# Changing an antibody Fv against RsfS

The target is the bacterial ribosomal silencing factor RsfS.

Target sequence: MRENLAEAIQTNQAATEICSSILNSCKDAKGQDLKLLSISEISDVADYFVIVSGRSDRQVQGIANRILEDLAIRGIKPFSLEGLEKGHWVLMDFGDIVVHVFYEPQREYYDLEGLWAKAPRVAL

Starting Fv, numbered sequentially along each chain: VH: EVQLLESGGGLVQPGGSLRLSCAASGFTSLRDLESWVRQAPGKGLEWVSAILGIGNRTYYADSVKGRFTISRDNSKNTLYLQMNSLRAEDTAVYYCAKTDVDTPALEFWGQGTLVTVSS VL: DIVMTQSPDSLAVSLGERATINCKSSQSLLDSDGKRNYLAWYQQKPGQPPKLLIYWASTRASGVPDRFSGSGSGTDFTLTISSLQAEDVAVYYCQQSRTILKTFGQGTKVEIK

The predicted pose of the binder on its target:
């Protein structure tokens, strides 16, 4: 993970550190099917998506809260936070990196990865 | 409060082109699914196209694939529908509508704009 | 595509009486976890855009009067207006959102008998 992440995000050291913190938080909170997508060539929304699943609305909230807490230690807050109350699709916008914490059925429904199927994936 | 306003409708000959716009005001979300829905005179509702703001993923009804293109300008908070190779059966009032994740239904609707395709 | 079929096509009901509209889908509208149904109901009055009444099959949208209720699961759904009012004269549509590609029923016109 460390070597692949550094290669994938070499253009911005601050983004590499934020992304590494997010990925570690997801793993520590037992997030499922964690993926990092490079989307800068596809969309102007961000440079990277982090996509992870929870098996319940409570686990989704737990993953999201873990990410927020761990980044808060570093003094980092999202520009916007959507969907935490319901725990079906939590979107956390950190600028260059947007984090998606999905309840599994909602991840299948919206299929953000379908857009990504034709573009390079970042190996984790 | 979310408000949607369509524009760009009018009279066009078969084979012609027209571009519809939908200006949005009020709350917006990267999780929004924005749609075009049409209604031919005296007929029911037909979903036409949608775009998911995050990732620019687009969706089309079979009846319009290859002829219509949905797009969005995030800086203007405006949804577009480019309609090419128009046919008489495309004659309808065109509505824009918005869905959010937590209300998986077309919660917000514009007033509609009329497109008439006739020779 | 998921086909949505409403019945009846039109319905005449006396003021204050119950109106019942049925909607059937060609495929199950249950979420993959089997908990929620992707079914919505809309009201459309002449010259107006549609207005959302019900989503998740039975959840009333904000500002919708208590006389409107939705029920059903899987492939069979019902909209009930418990005491028809004059302002309820409209065309009613069901709509599936089980997929991003949405489909509507053909509509049911409700009139005062």
């Amino acid at each position: 993970m460390r070597e692949n992440l550094a290669e994938a995000i070499q253009t911005n050291q601050a983004a590499t550190e934020i992304c590494s913190s997010i990925l570690n938080s997801c793993k520590d909170a037992k997030g499922q099917d964690l993926k990092l997508l490079s989307i800068s060539e596809i969309s102007d929304v961000a440079d990277y998506f982090v996509i992870v699943s929870g098996r319940s609305d409570r686990q989704v909230q737990g993953i999201a809260n873990r990410i927020l807490e761990d980044l808060a230690i570093r003094g980092i807050k999202p520009f916007s936070l959507e969907g935490l109350e319901k725990g079906h699709w939590v979107l956390m916008d950190f600028g260059d990196i947007v984090v998606h914490v999905f309840y599994e059925p909602q991840r299948e429904y919206y299929d953000l990865e379908g857009l990504w199927a034709k573009a390079p994936r970042v190996a984790l | 409060e979310v408000q949607l306003l369509e524009s760009g409708g009018g009279l066009v000959q078969p084979g012609g082109s027209l571009r519809l716009s939908c200006a949005a005001s009020g709350f917006t979300s990267l999780r929004d699914l924005e749609s075009w829905v049409r209604q031919a005179p005296g007929k029911g509702l037909e979903w036409v196209s949608a775009i998911l703001g995050i990732g620019n993923r687009t969706y089309y009804a079979d009846s319009v694939k290859g002829r219509f293109t949905i797009s969005r300008d995030n800086s203007k908070n405006t949804l577009y529908l480019q309609m090419n190779s128009l046919r008489a059966e495309d004659t309808a009032v065109y509505y824009c509508a918005k869905t959010d994740v937590d209300t998986p239904a077309l919660e917000f609707w514009g007033q509609g704009t009329l497109v008439t395709v006739s020779s | 595509d998921i086909v949505m079929t409403q019945s009846p096509d039109s319905l005449a009901v006396s003021l204050g009486e119950r109106a019942t509209i049925n909607c059937k889908s060609s495929q199950s509208l249950l979420d993959s976890d089997g908990k929620r149904n992707y079914l919505a109901w809309y009201q459309q009055k002449p010259g107006q855009p549609p207005k959302l009444l019900i989503y998740w099959a039975s959840t009333r949208a904000s500002g919708v009067p208590d006389r409107f209720s939705g029920s059903g699961s899987g492939t069979d759904f019902t909209l009930t207006i418990s005491s028809l009012q004059a302002e309820d004269v409209a065309v009613y549509y069901c709509q599936q959102s089980r997929t991003i590609l949405k489909t509507f029923g053909q509509g049911t016109k409700v009139e005062i008998k």

All structures and binding effects here are computed predictions, and none is an experimental finding.

## VH D102T and VL D33E+R36G+I100T

This variant is predicted to bind far more weakly than the starting Fv. Originally, VH D102 in CDR-H3 rests against target K86, VL D33 hydrogen-bonds to target Y103, and VL I100 lies against target Y109 and Y110. VL R36 is peripheral. The variant cannot be placed reliably, so its contacts are unknown and no single change can be blamed.

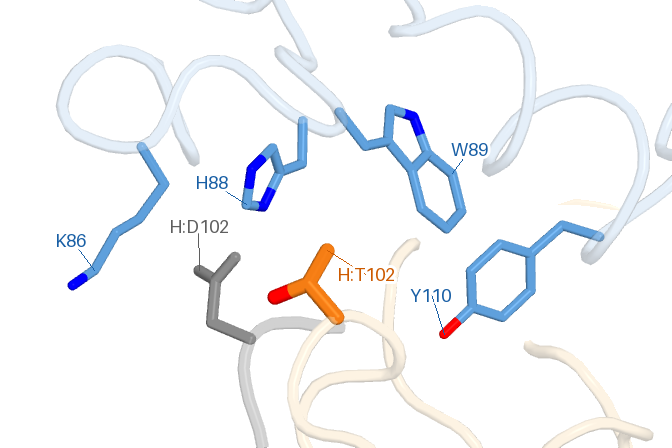
VH D102T, with the variant overlaid on the earlier pose near target K86, H88 and W89, shows the old side chain in gray, the new in orange and the target in blue. Here and below, any dashes link polar atoms that lie close in one sampled model; the text counts only contacts that most of the models share.

## VH G53S+P104L

With these changes, predicted binding gets much better. Neither CDR-H2 residue 53 nor the original CDR-H3 proline holds a consistent contact, but VH L104 reaches target Y109 and Y110. Leucine offers those aromatic rings a larger nonpolar surface, and VH L33 now meets target Y109 too. This plausibly explains the gain, although G53S could contribute through loop shape. Both changes enter the parent sequence, the best design so far.

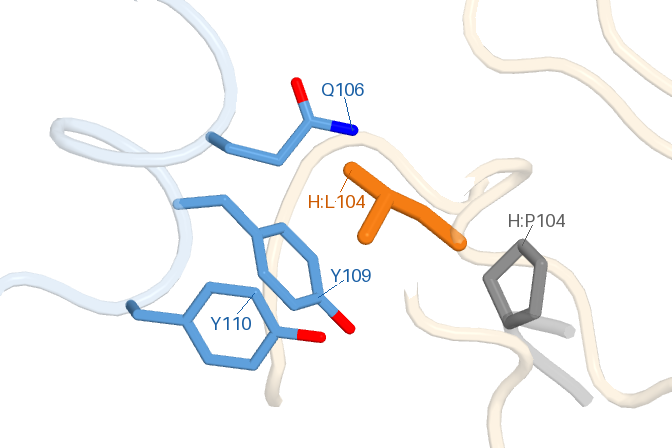
VH P104L is shown with target Q106, Y109 and Y110.

## VH I54Y+G55E+V101S and VL Y38F

Per the model, this set severely impairs recognition of the target. In CDR-H2, Y54 extends beyond the isoleucine's contact with target F49 to V45, L91, V98 and H100, while VH E55 hydrogen-bonds to target W116. However, VH S101 gives up valine's contact with target W89, VH L33 leaves target Y109, and VL residue 38 loses its faint contact. The nonpolar contacts lost may matter more than those added. The parent sequence stays.

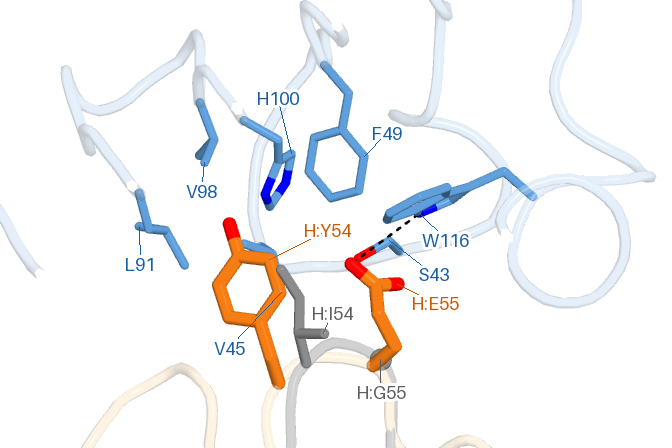
VH I54Y+G55E is shown with target V45, F49, L91, H100 and W116.

## VH L52M+G55N

Relative to the parent sequence, these changes give an equivalent predicted binder. VH M52 takes over leucine's contact with target Y110, as suits a similar nonpolar side chain. VH N55 reaches target L115 and W116, where glycine only grazes W116, but a polar amide may gain little on that oily surface. Neither change is kept.

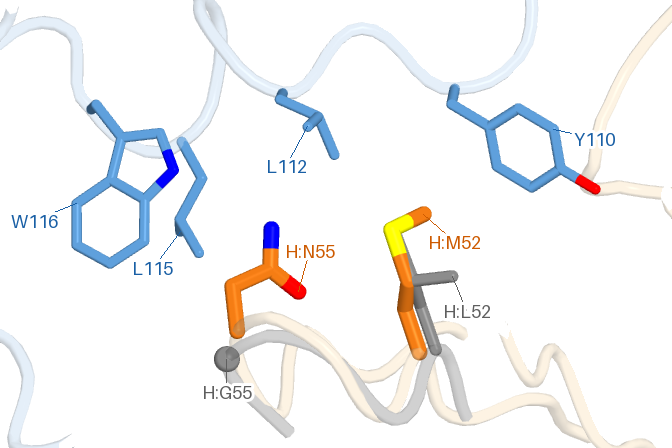
VH L52M+G55N is shown with target Y110, L115 and W116.

## VH R57K and VL R98F

Checked in silico, this pair looks like a downgrade. VH K57 in CDR-H2 keeps arginine's contact with target L115 and adds a salt bridge and a hydrogen bond to target D111. VL residue 98 stays marginal, while VH V101 loses its backbone hydrogen bond to target Q106. Exposed salt bridges often yield little because they compete with water, but the cause of the decline is unclear. The pair is dropped.

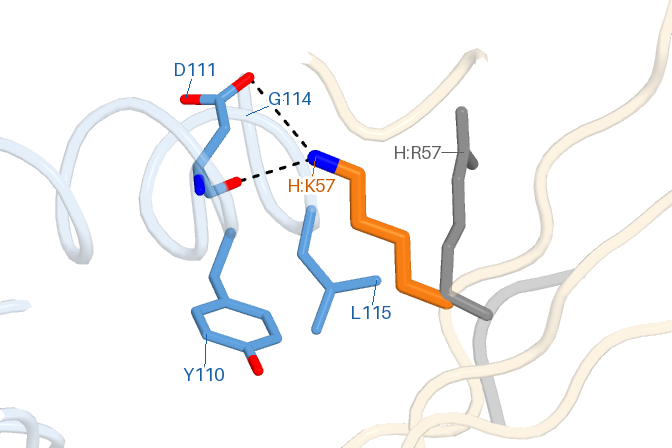
VH R57K is shown with target D111 and L115.

## VH L52W+R57W and VL D33L+K35F

Here the computed verdict is weaker binding than the parent sequence. VH W52 spreads from target Y110 to W89, L112 and L115, and VH W57 adds target W116. In CDR-L1, L33 trades a hydrogen bond to target Y103 for nonpolar contact, and F35 stays peripheral. VH L33 again leaves target Y109, so the bulky rings may disturb the fit nearby. Nothing carries forward.

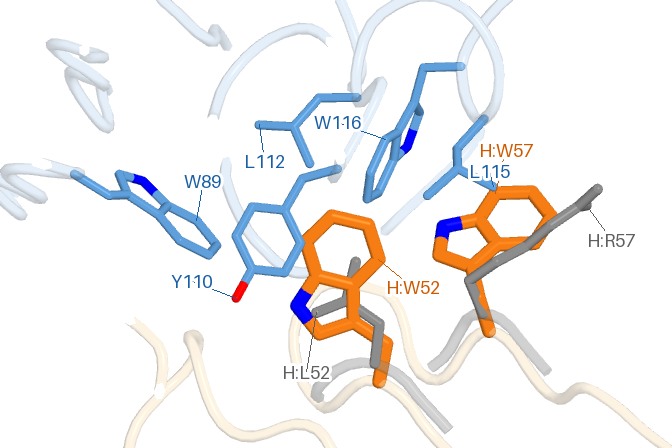
VH L52W+R57W is shown with target W89, Y110, L112, L115 and W116.

## VH T28I+S29K and VL D31E+S97W

Predicted binding gets much worse with this set. In CDR-H1, residue 28 remains out of contact, and K29 still touches target E82 but lacks serine's hydrogen bond. VL E31 and W97 add hydrogen bonds to target Q106 and Y109, respectively. These apparently cannot offset losses elsewhere: VH L33, L52 and V101 let go of target Y109, Y110 and Q106. The parent sequence is retained.

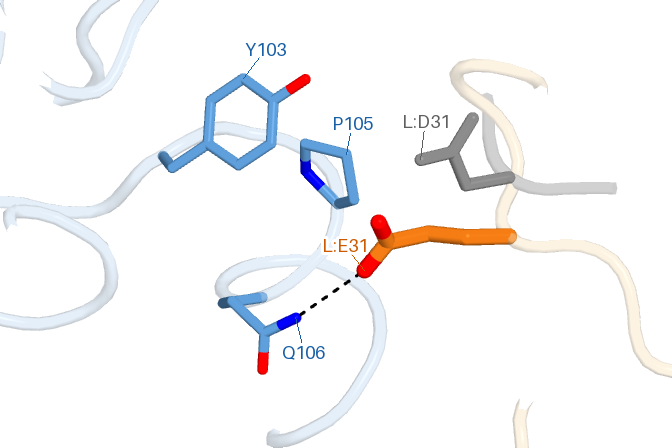
VL D31E is shown with target Y103, P105 and Q106.

## VH G55I and VL T99S

The model suggests that this pair enhances recognition. VH I55 lies against target F49, L112 and L115, a hydrophobic patch that glycine has no side chain to fill. VL residue 99 in CDR-L3 only brushes target Y109 before and after. The isoleucine is therefore the likelier contributor, though it is not tested alone. Both changes join the parent sequence.

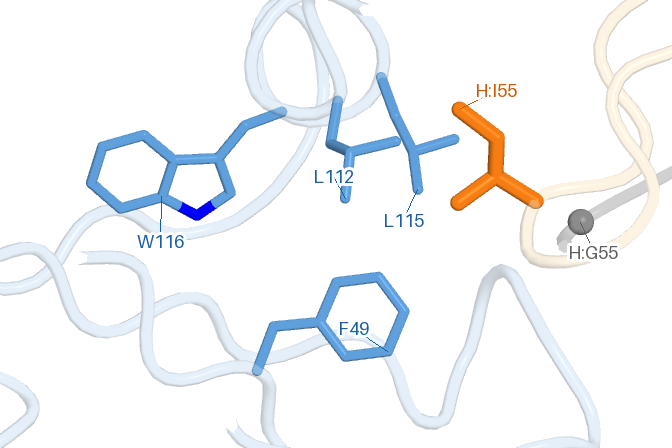
VH G55I is shown with target F49, L112, L115 and W116.

## VH L33R and VL Y38W

These changes make the Fv a far poorer predicted binder. Leucine at VH 33 in CDR-H1 touches both target Y109 and Y110, whereas arginine keeps only Y110, and VH L52 loses that ring. VL W38 remains marginal, like the tyrosine it replaces. A charged group probably fits poorly in this nonpolar cluster, although the tryptophan may share the blame. Both are discarded.

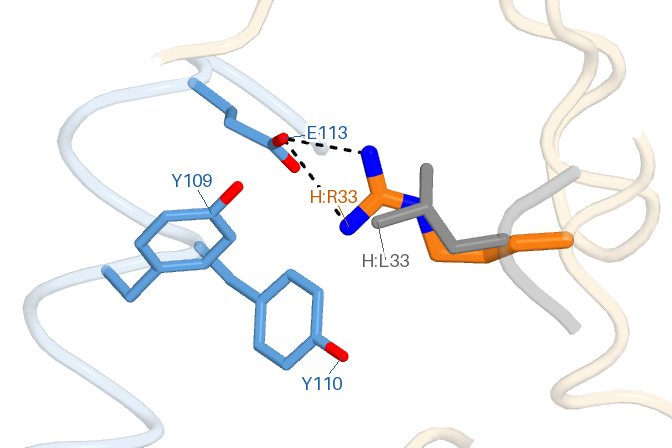
VH L33R is shown with target Y109, Y110 and E113.

## VH I54V and VL D31T+S97V+K102V

In silico, this set looks like an upgrade. The smaller VH V54 keeps target W89 but leaves F49. VL T31 preserves the contact with target P105, VL V97 stays marginal, and VL V102 gives up lysine's hydrogen bond to target Y109. Meanwhile, VL Y38 settles against target P105 and hydrogen-bonds to its backbone, and VH L104 reaches target Q106. The benefit may come from better seating against this helix. All four changes enter the parent sequence.

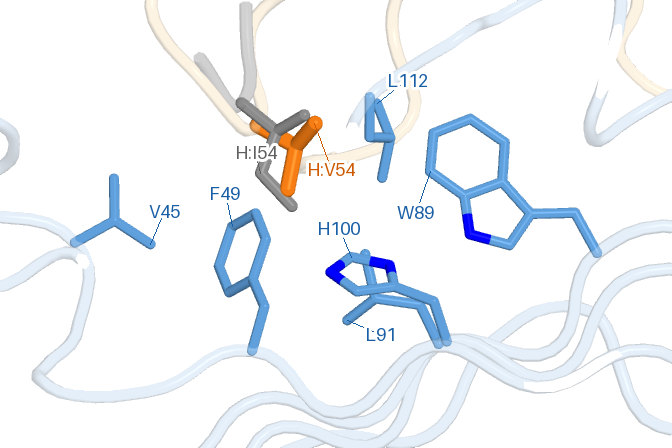
VH I54V is shown with target F49 and W89.

## VL S32H+Y38H

For this CDR-L1 pair, predicted binding is essentially unchanged. VL H32 preserves serine's hydrogen bond to target E108. VL H38 loses tyrosine's hydrogen bonds to target P105 and E108, while VL D33 and K35 form bonds to target Y103 and R55. These may compensate, suggesting that the polar contacts here are interchangeable. The parent sequence stays.

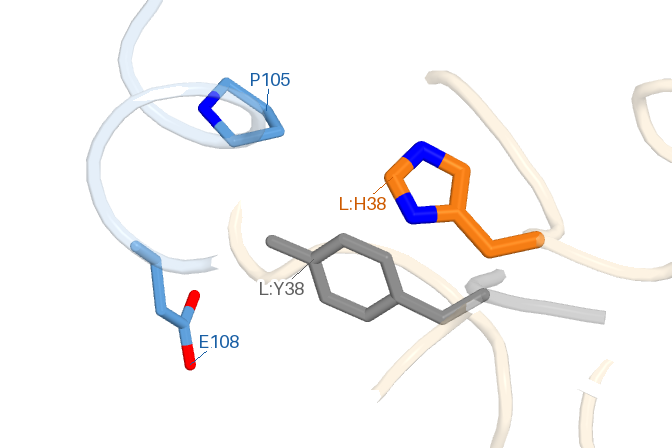
VL Y38H is shown with target P105 and E108.

## VL T31G+V102Q

With this pair, modelled binding stays about where it was. VL G31 loses threonine's contact with target P105, and VL Q102, like valine, only grazes target Y109. VL Y38 loses its hydrogen bonds, but VH V54 and I55 regain target F49 and L112, perhaps balancing the loss. Neither change is adopted.

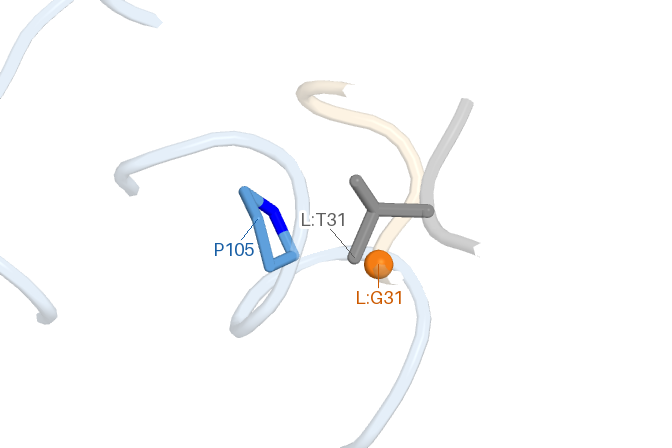
VL T31G is shown with target P105.

## VL R98Y+S99M

Per the model, these CDR-L3 changes probably leave recognition intact. Old and new side chains alike only skim target Y109. Extra nonpolar surface presumably earns little where it is hardly buried, and the parent sequence is kept.

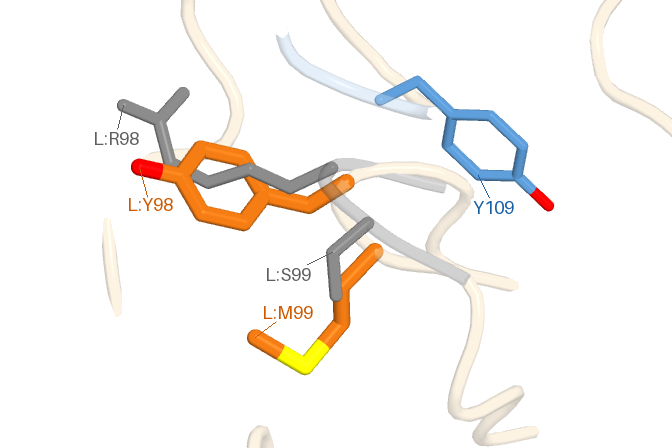
VL R98Y+S99M is shown with target Y109.

## VH L33F+I55V

This pair makes the Fv a poorer predicted binder than the parent sequence. VH F33 keeps target Y109 but loses Y110, as does VL I100. The shorter VH V55 holds target F49 and W116 but no longer reaches L115. Both replacements are hydrophobic, so shape and reach seem to matter, though their effects cannot be separated. Neither is kept.

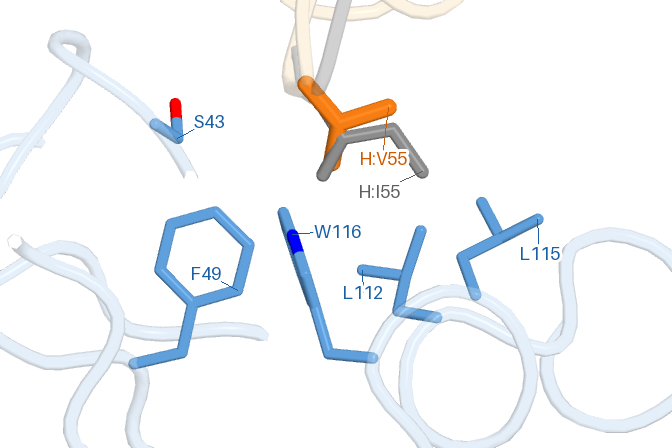
VH I55V is shown with target F49, L115 and W116.

## What the target wants from a binder

The best design carries VH G53S+I54V+G55I+P104L and VL D31T+S97V+T99S+K102V, and is predicted to bind far better than the starting Fv.

Final sequence: VH: EVQLLESGGGLVQPGGSLRLSCAASGFTSLRDLESWVRQAPGKGLEWVSAILSVINRTYYADSVKGRFTISRDNSKNTLYLQMNSLRAEDTAVYYCAKTDVDTLALEFWGQGTLVTVSS VL: DIVMTQSPDSLAVSLGERATINCKSSQSLLTSDGKRNYLAWYQQKPGQPPKLLIYWASTRASGVPDRFSGSGSGTDFTLTISSLQAEDVAVYYCQQVRSILVTFGQGTKVEIK

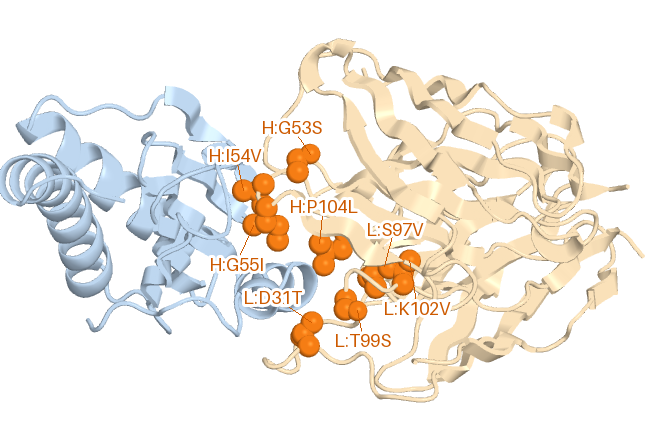
The whole final complex shows the target in pale blue, the binder in pale orange and side chains that differ from the start as orange spheres.

The predictions favor aliphatic side chains around target Y109 and Y110, supplied by VH L33, L52 and L104 and VL I100. They also favor isoleucine at VH 55 against target F49, L115 and W116, and compact valines at VH 54 and 101 against target W89.

Polar contacts flank this core. VH S29 and R31 engage target E82, VH D102 meets target K86 and H88, and the CDR-H3 backbone bonds to target Q106. VL S32 and Y38 bond to target E108, although this edge tolerates substitution, as do VL 98 and 99.

The predictions argue against arginine or phenylalanine at VH 33, shortening VH 55 and crowding CDR-H2 with aromatic rings, though each is tested only alongside other changes. Added contacts do not ensure better predicted binding, especially when the fit around the two target tyrosines loosens.